User: The target is a STAS/SEC14 domain-containing protein from Cytophagales: MYSVKYDDTINTVILTLRGVLFPEDYRTAWLSALDLMADQQTHRFLIDARKHKAISLENQCWFKKEFLEIAHQKGKKMPERPRAARINSPDADNIEAMRSINEQIAQADYSFKYQTFNEYQNGVQWLFLEEEEEALA

The starting design is a minibinder of 93 residues: SKAIDEILALLEKLLKVKSEKPNVIKNGVAQVEEKIKEYEEAAGKGDPKAILLKFKLQALGILVQAKSDLSDSDVEEKEIIDQIQKIVLAMTN

Modelled complex:
Amino acid sequence: MYSVKYDDTINTVILTLRGVLFPEDYRTAWLSALDLMADQQTHRFLIDARKHKAISLENQCWFKKEFLEIAHQKGKKMPERPRAARINSPDADNIEAMRSINEQIAQADYSFKYQTFNEYQNGVQWLFLEEEEEALA
Amino acid sequence: SKAIDEILALLEKLLKVKSEKPNVIKNGVAQVEEKIKEYEEAAGKGDPKAILLKFKLQALGILVQAKSDLSDSDVEEKEIIDQIQKIVLAMTN
Repeated sequence: MYSVKYDDTINTVILTLRGVLFPEDYRTAWLSALDLMADQQTHRFLIDARKHKAISLENQCWFKKEFLEIAHQKGKKMPERPRAARINSPDADNIEAMRSINEQIAQADYSFKYQTFNEYQNGVQWLFLEEEEEALA
Repeated sequence: SKAIDEILALLEKLLKVKSEKPNVIKNGVAQVEEKIKEYEEAAGKGDPKAILLKFKLQALGILVQAKSDLSDSDVEEKEIIDQIQKIVLAMTN
């Protein structure tokens, strides 16, 4: 199960992932989040994975080979560099699946910024660092 | 401050609403109140813009999480949380 919502008070698209997703739902969830970011003209993206469980090999493969490239190409065209904050799942299968995905993102030069967090509020704070820097200027 | 007084009044109102998830409400309110205390204690002891920005982001993070964890039927609670978020966003030095 998933939801994709825009929260206007923090100008952020929030993707919530729960349980195990079939490939069709997994792909729709991620692509819909990108579409909503474009529709709302925001560069802020929060992935709430706290209740997300195992990620199938098919979904991992699609994410690494297809989705990250789609996100890269869209991010290159955005006026502000996208920031994606992931709130980690405690599920052991999810942690294992995310290890290779997170490693690929860290080693590549994607157009977006990405960081993982164990606490929701730390993810939200990180999405606003550029505004924090402007306020201090 | 006027903004802090308004936030505290709305937190009190939020505690009075019967919720499907009362622990989400209680925990969220307690966390925001803790950050208010930290903000007030920090006043005058550093850069006022940095102190306010830290508080704003902490409070917003707590409130967004609480709103996410409420059920779809907790509409009044979400509306009060939205009001608090707007006050926090509007805060200036």

Where do they meet?

Advisor: The binder's third helix lies along a helical stretch of the target that includes Tyr120, Gln125, Phe128 and Glu132, and also reaches target Asp7, Ile10 and Arg50. Its fourth helix meets Thr9 in a target loop. None of these binders has been made or tested; all structures and binding effects are predictions. Each variant is compared with the baseline, the best design so far.

User: Binder Ala50, in helix 3, grazes target Leu136. Is it correct that the A50I variant outperforms the starting design?

Advisor: No, it is predicted to underperform badly. The variant has no reliable bound pose, so contacts cannot explain the loss. A bulkier, beta-branched side chain may fit this helical position poorly.

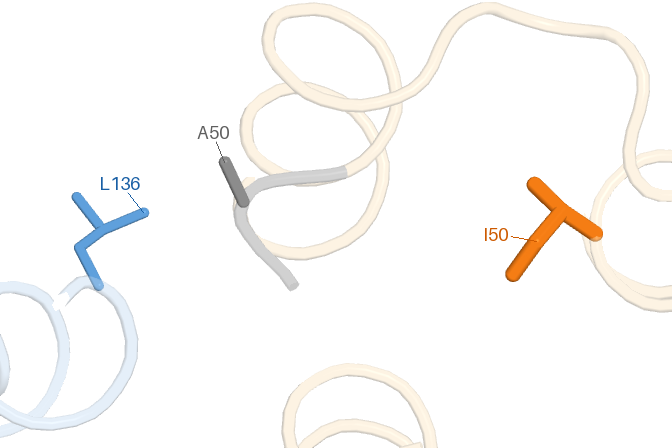
A50I laid onto the earlier design's pose near target Leu136, with the old side chain gray, the new one orange and the target blue. Throughout, dashed lines are the polar contacts of just the one model drawn; the discussion ignores those that don't recur across predictions.

User: Binder Leu60, in helix 3, rests against target Ile10. Is binding preserved with L60R?

Advisor: No, predicted binding is greatly reduced, and no convincing pose emerges. Arginine's broad guanidinium group may be hard to accommodate on this nonpolar patch.

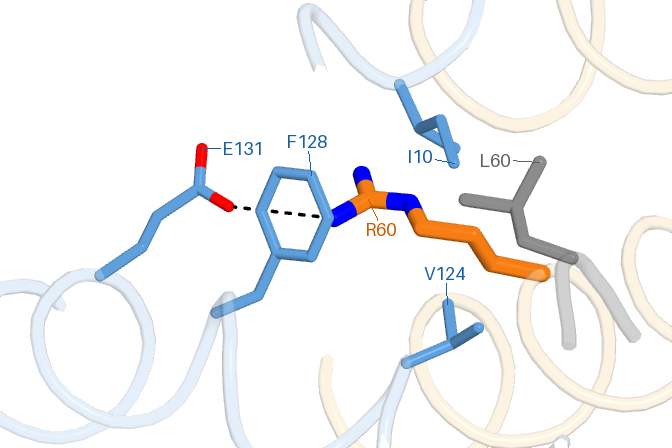
L60R with target Ile10, Val124, Phe128 and Glu131.

User: Binder Leu57, in helix 3, lies against target Gln125 and Phe128. Does L57F push affinity up or down?

Advisor: Down, in the prediction. Phenylalanine keeps both partners, while binder Lys78 comes near the like charge of target Lys5. The ring may nudge the binder into a less favorable fit.

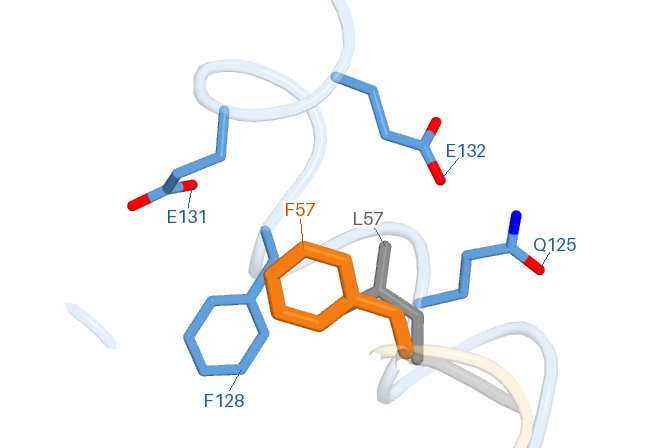
L57F with target Gln125, Phe128, Glu131 and Glu132.

User: Binder Gln85, in helix 4, touches target Thr9 and hydrogen-bonds to it. Say whether Q85L hurts or helps.

Advisor: It helps predicted binding greatly. Leucine still sits against Thr9, and binder Asp82 now supplies a hydrogen bond to that residue. Threonine has both a methyl and a hydroxyl, so a nonpolar neighbor plus a separate polar partner may suit it well. Q85L joins the baseline.

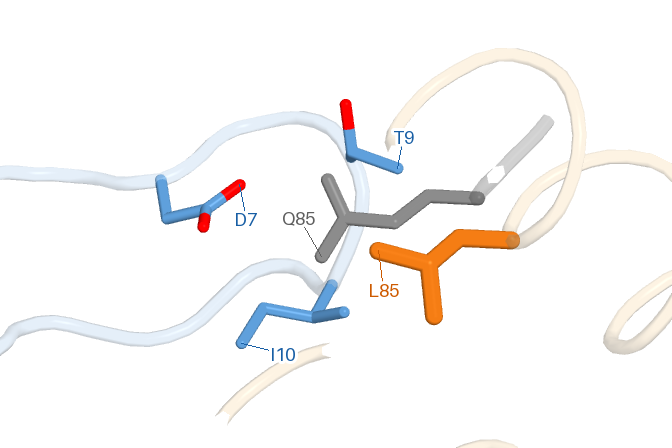
Q85L with target Asp7, Thr9 and Ile10.

User: Binder Ser71 sits in a loop with no lasting target contact. Does S71A improve binding?

Advisor: No, it is predicted to be roughly neutral. Alanine does not engage the target either, so the hydroxyl seems to matter little. The baseline keeps serine.

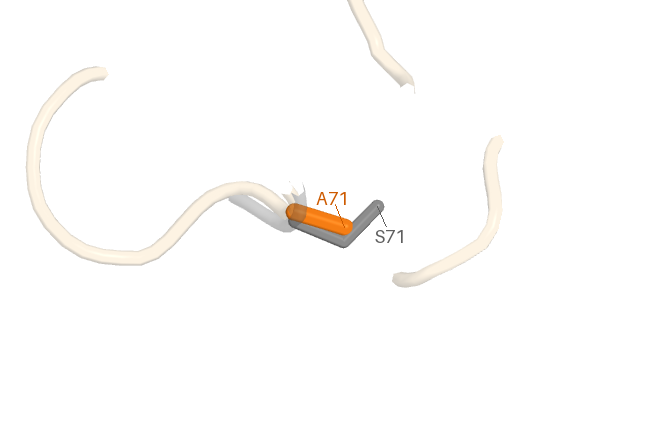
S71A, with no target residue near enough to draw.

User: Binder Gly61, in helix 3, lightly brushes target Gln121 and Val124. True or false: G61M changes binding very little.

Advisor: False; modelled binding deteriorates sharply. Methionine contacts Gln121, but binder Gln31 loses its hydrogen bond to that residue. Binder Leu57 also leaves target Phe128, and binder Val64 leaves target Ile10. A side chain here probably obstructs the helix's close approach.

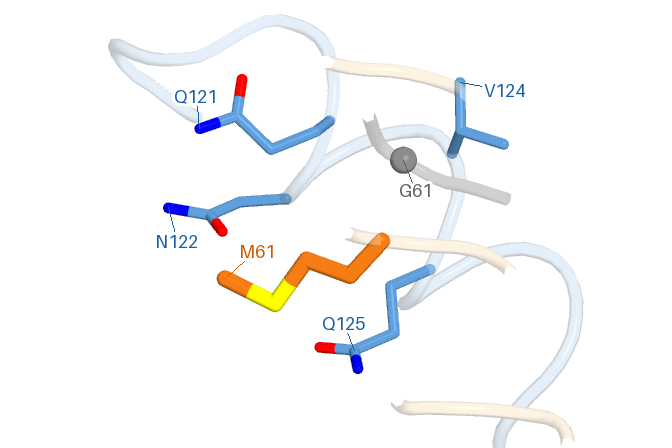
G61M with target Gln121, Asn122, Val124 and Gln125.

User: Is it correct that G61H, replacing the same glycine beside target Gln121 and Val124, outperforms the baseline?

Advisor: No, it is predicted to underperform, though less severely than methionine. Histidine meets target Gln121 and Gln125 and hydrogen-bonds to target Asn122, and its binder neighbors gain some contacts. Yet binder Gln31, Val64 and Gln65 lose their respective interactions with target Gln121, Ile10 and Tyr120. The additions apparently cannot replace the fit that glycine allows.

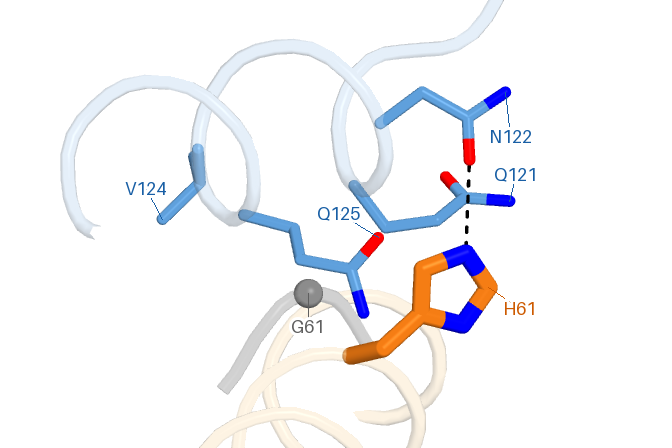
G61H with target Gln121, Asn122, Val124 and Gln125.

User: In the current baseline, binder Leu60 leans on target Phe128. Is binding preserved with L60F?

Advisor: No, it is expected to weaken. The ring reaches target Ile10, Val124 and Phe128, and binder Leu57 picks up target Leu129, but binder Leu89 loses Phe128. The extra bulk may come at the expense of packing by helix 4.

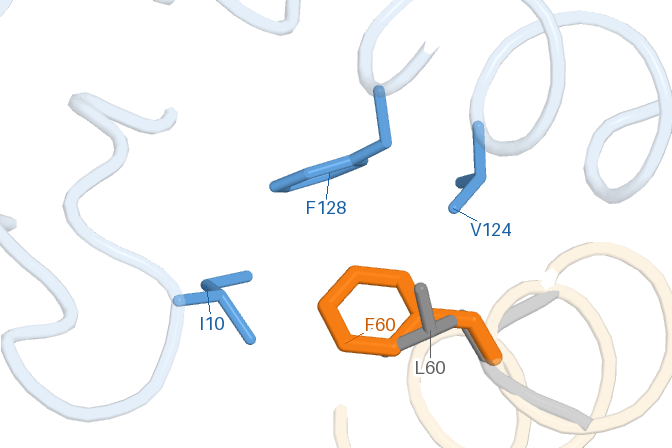
L60F with target Ile10, Val124 and Phe128.

User: Which way does affinity move when L60Y replaces that leucine against target Phe128?

Advisor: Far down, by the prediction, with no dependable pose to inspect. Tyrosine may combine the awkward bulk of a ring with the cost of burying a hydroxyl.

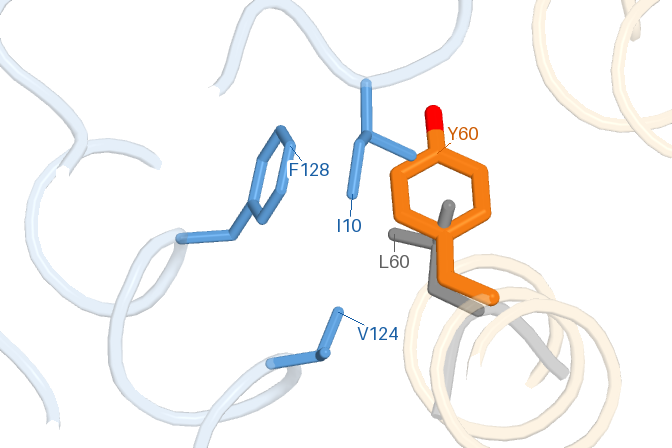
L60Y with target Ile10, Val124 and Phe128.

User: Binder Asp69, in helix 3, forms a salt bridge with target Arg50. Does D69Q hurt or help?

Advisor: Neither; computed binding is about the same. Glutamine only skims Arg50, while binder Asp72 gains a salt bridge with target Lys5, which may compensate. The baseline retains aspartate.

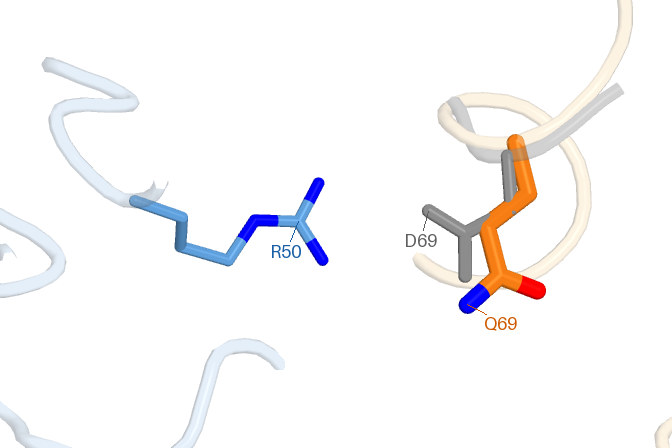
D69Q with target Arg50.

User: Back at binder Leu60 and its contact with target Phe128, does L60K improve binding?

Advisor: No, the predicted effect is roughly neutral, so leucine stays. Lysine keeps the Phe128 contact and forms a salt bridge with target Glu132, which binder Lys56 and Leu57 now touch too. However, binder Ser68 loses its hydrogen bond to target Arg50, and binder Leu89 leaves Phe128. Lysine's slender chain plausibly stands in for leucine in a way that the wider arginine tip and the rings cannot.

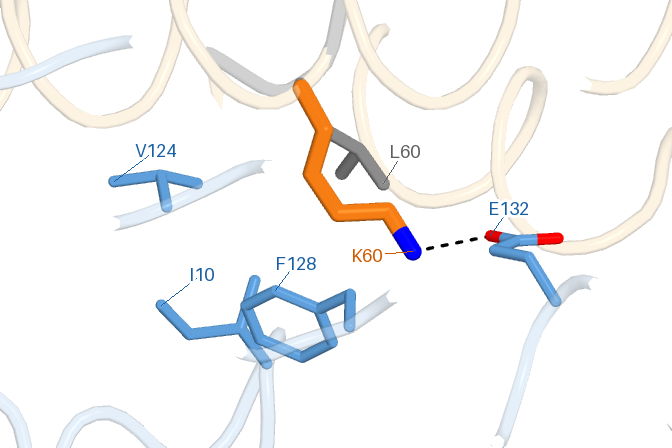
L60K with target Ile10, Val124, Phe128 and Glu132.

User: Binder Ser68, in helix 3, hydrogen-bonds to target Arg50 and touches target Tyr120. True or false: S68Q changes binding very little.

Advisor: True, as modelled. Glutamine keeps those interactions and adds a hydrogen bond to Tyr120. Elsewhere, gains and losses seem to cancel: binder Leu57, for instance, gains target Leu129 but gives up Phe128, and binder Gln31 loses its bond to target Gln121. The substitution is not carried forward.

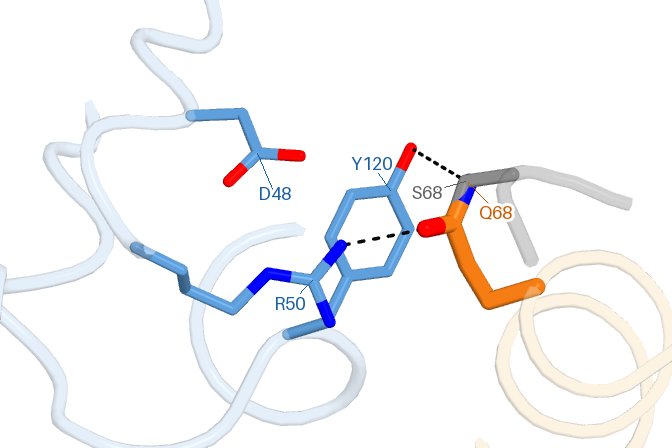
S68Q with target Asp48, Arg50 and Tyr120.

User: Binder Val64, in helix 3, nestles among target Ile10, Tyr120 and Val124. Is it correct that V64Q outperforms the baseline?

Advisor: No, predicted performance is on par. Glutamine preserves that packing and hydrogen-bonds to target Asp7, while binder Gln65 gains a bond to the backbone of target Gln121. These gains may only repay the cost of placing an amide among nonpolar groups. Valine stays.

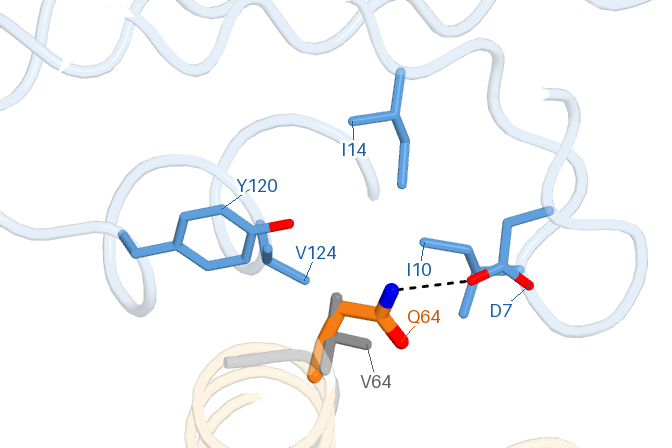
V64Q with target Asp7, Ile10, Ile14, Tyr120 and Val124.

User: Binder Lys67, in helix 3, makes a salt bridge with target Asp7. Is binding preserved in the K67Y variant?

Advisor: No, computed binding falls steeply. Tyrosine hardly reaches Asp7, and binder Leu89 comes off target Phe128. Losing the charge pair is the likely cause, since a neutral ring cannot complement aspartate as lysine does.

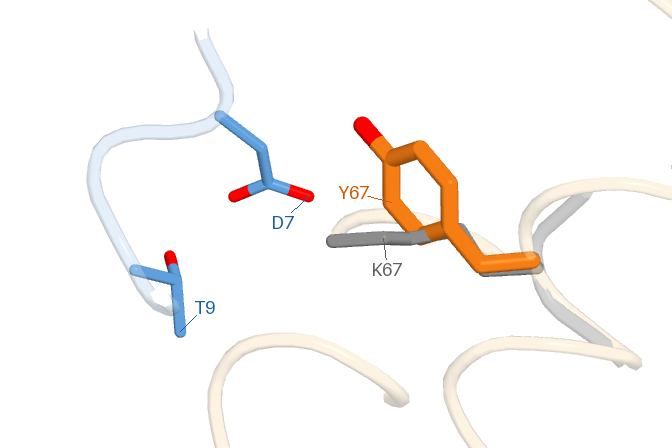
K67Y with target Asp7 and Thr9.

User: V64F replaces the binder valine that contacts target Ile10, Tyr120 and Val124. In your view, does affinity go up or down?

Advisor: Down, according to the prediction. Phenylalanine keeps those partners and extends to target Asp7, Ile14 and Leu46, so the contacts alone do not explain the loss. The ring may crowd the site or shield Asp7 from water without offering it a hydrogen bond.

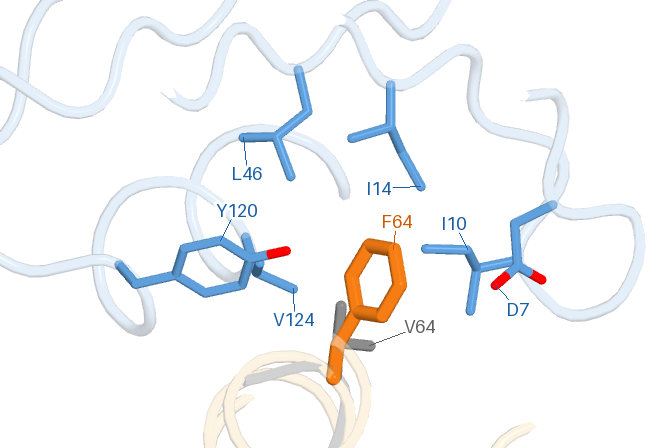
V64F with target Asp7, Ile10, Ile14, Leu46, Tyr120 and Val124.

User: Binder Ala43 lies in a loop and has no persistent contact with the target. Say whether A43Q hurts or helps.

Advisor: It helps predicted binding. Glutamine makes no stable contact itself, but binder Leu52 now meets target Leu136, and binder Leu57 gains target Leu129 and Glu132. The effect looks indirect, perhaps through how the loop positions helix 3. A43Q joins Q85L in the baseline.

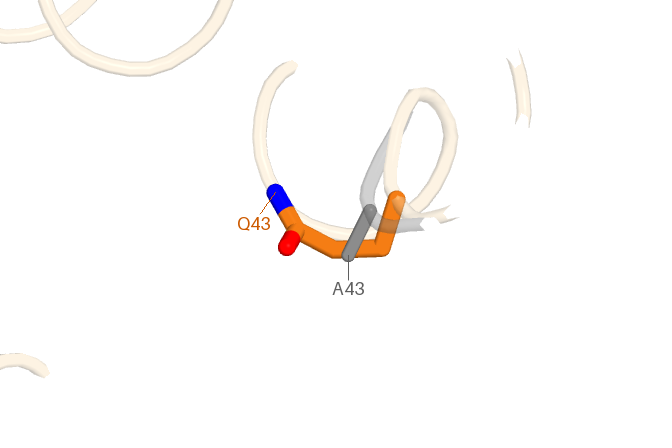
A43Q, with no target residue within drawing range.

User: Binder Gln65, in helix 3, lies against target Tyr120 and Gln121 and hydrogen-bonds to the latter. Does Q65E improve binding?

Advisor: No, it makes predicted binding much worse, and the binder cannot be placed with confidence. Glutamate has nearly the same shape, which suggests that the trouble is its charge or the loss of the amide's hydrogen-bond donor.

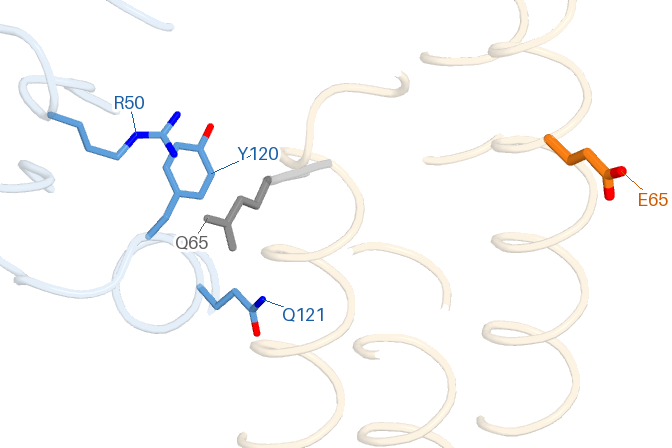
Q65E laid onto the earlier design's pose, with target Arg50, Tyr120 and Gln121.

User: True or false: D69S, replacing the binder aspartate paired with target Arg50, changes binding very little.

Advisor: False; binding is predicted to deteriorate greatly. Serine has no lasting target contact, and the pose shifts. Binder Lys49 and Leu52 lose target Leu136, and binder Leu53 loses target Glu132. Charge alone is an unlikely explanation, because glutamine is tolerated here, albeit on an earlier baseline. Serine may be too short to stay in touch with Arg50, or may support the helix less well.

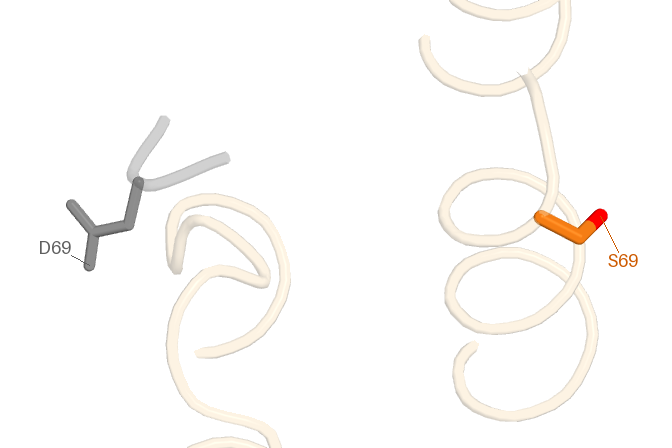
D69S, with the old binder laid onto the new pose and no target residue near enough to draw.

User: Which design ranks best overall?

Advisor: The variant carrying A43Q and Q85L, which has a confidently modelled interface and is predicted to bind far better than the start.

Its sequence is: SKAIDEILALLEKLLKVKSEKPNVIKNGVAQVEEKIKEYEEAQGKGDPKAILLKFKLQALGILVQAKSDLSDSDVEEKEIIDQILKIVLAMTN

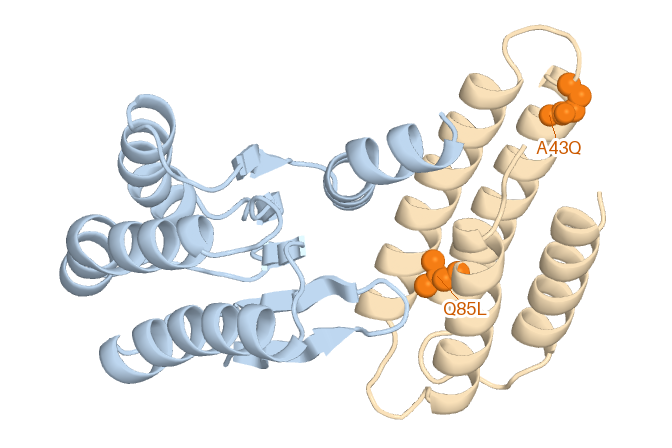
The whole final complex, with the target pale blue, the binder pale orange and the side chains changed by A43Q and Q85L as orange spheres.

User: What does this target want from a binder?

Advisor: The predictions favor a closely seated helix with aliphatic side chains. Binder Leu52, Leu53, Leu57, Leu60 and Val64 cover the target from Leu136 past Phe128 to Tyr120 and Ile10, with binder Leu89 also reaching Phe128. At target Thr9, they favor leucine at binder position 85, with binder Asp82 providing the hydrogen bond. Glutamine at binder loop position 43 appears to help indirectly.

Around that core, they favor matched polar groups: binder Gln65 for target Gln121, binder Lys67 for target Asp7, and binder Asp69 for target Arg50. Lysine at binder position 60 and glutamine at 64, 68 or 69 are each tolerated without a predicted gain.

They also favor leaving binder Ala50 and Gly61 small, and avoiding aromatic rings at 57, 60, 64 and 67, arginine at 60, glutamate at 65 and serine at 69. On this surface, a larger side chain can touch more of the target and still lower predicted binding.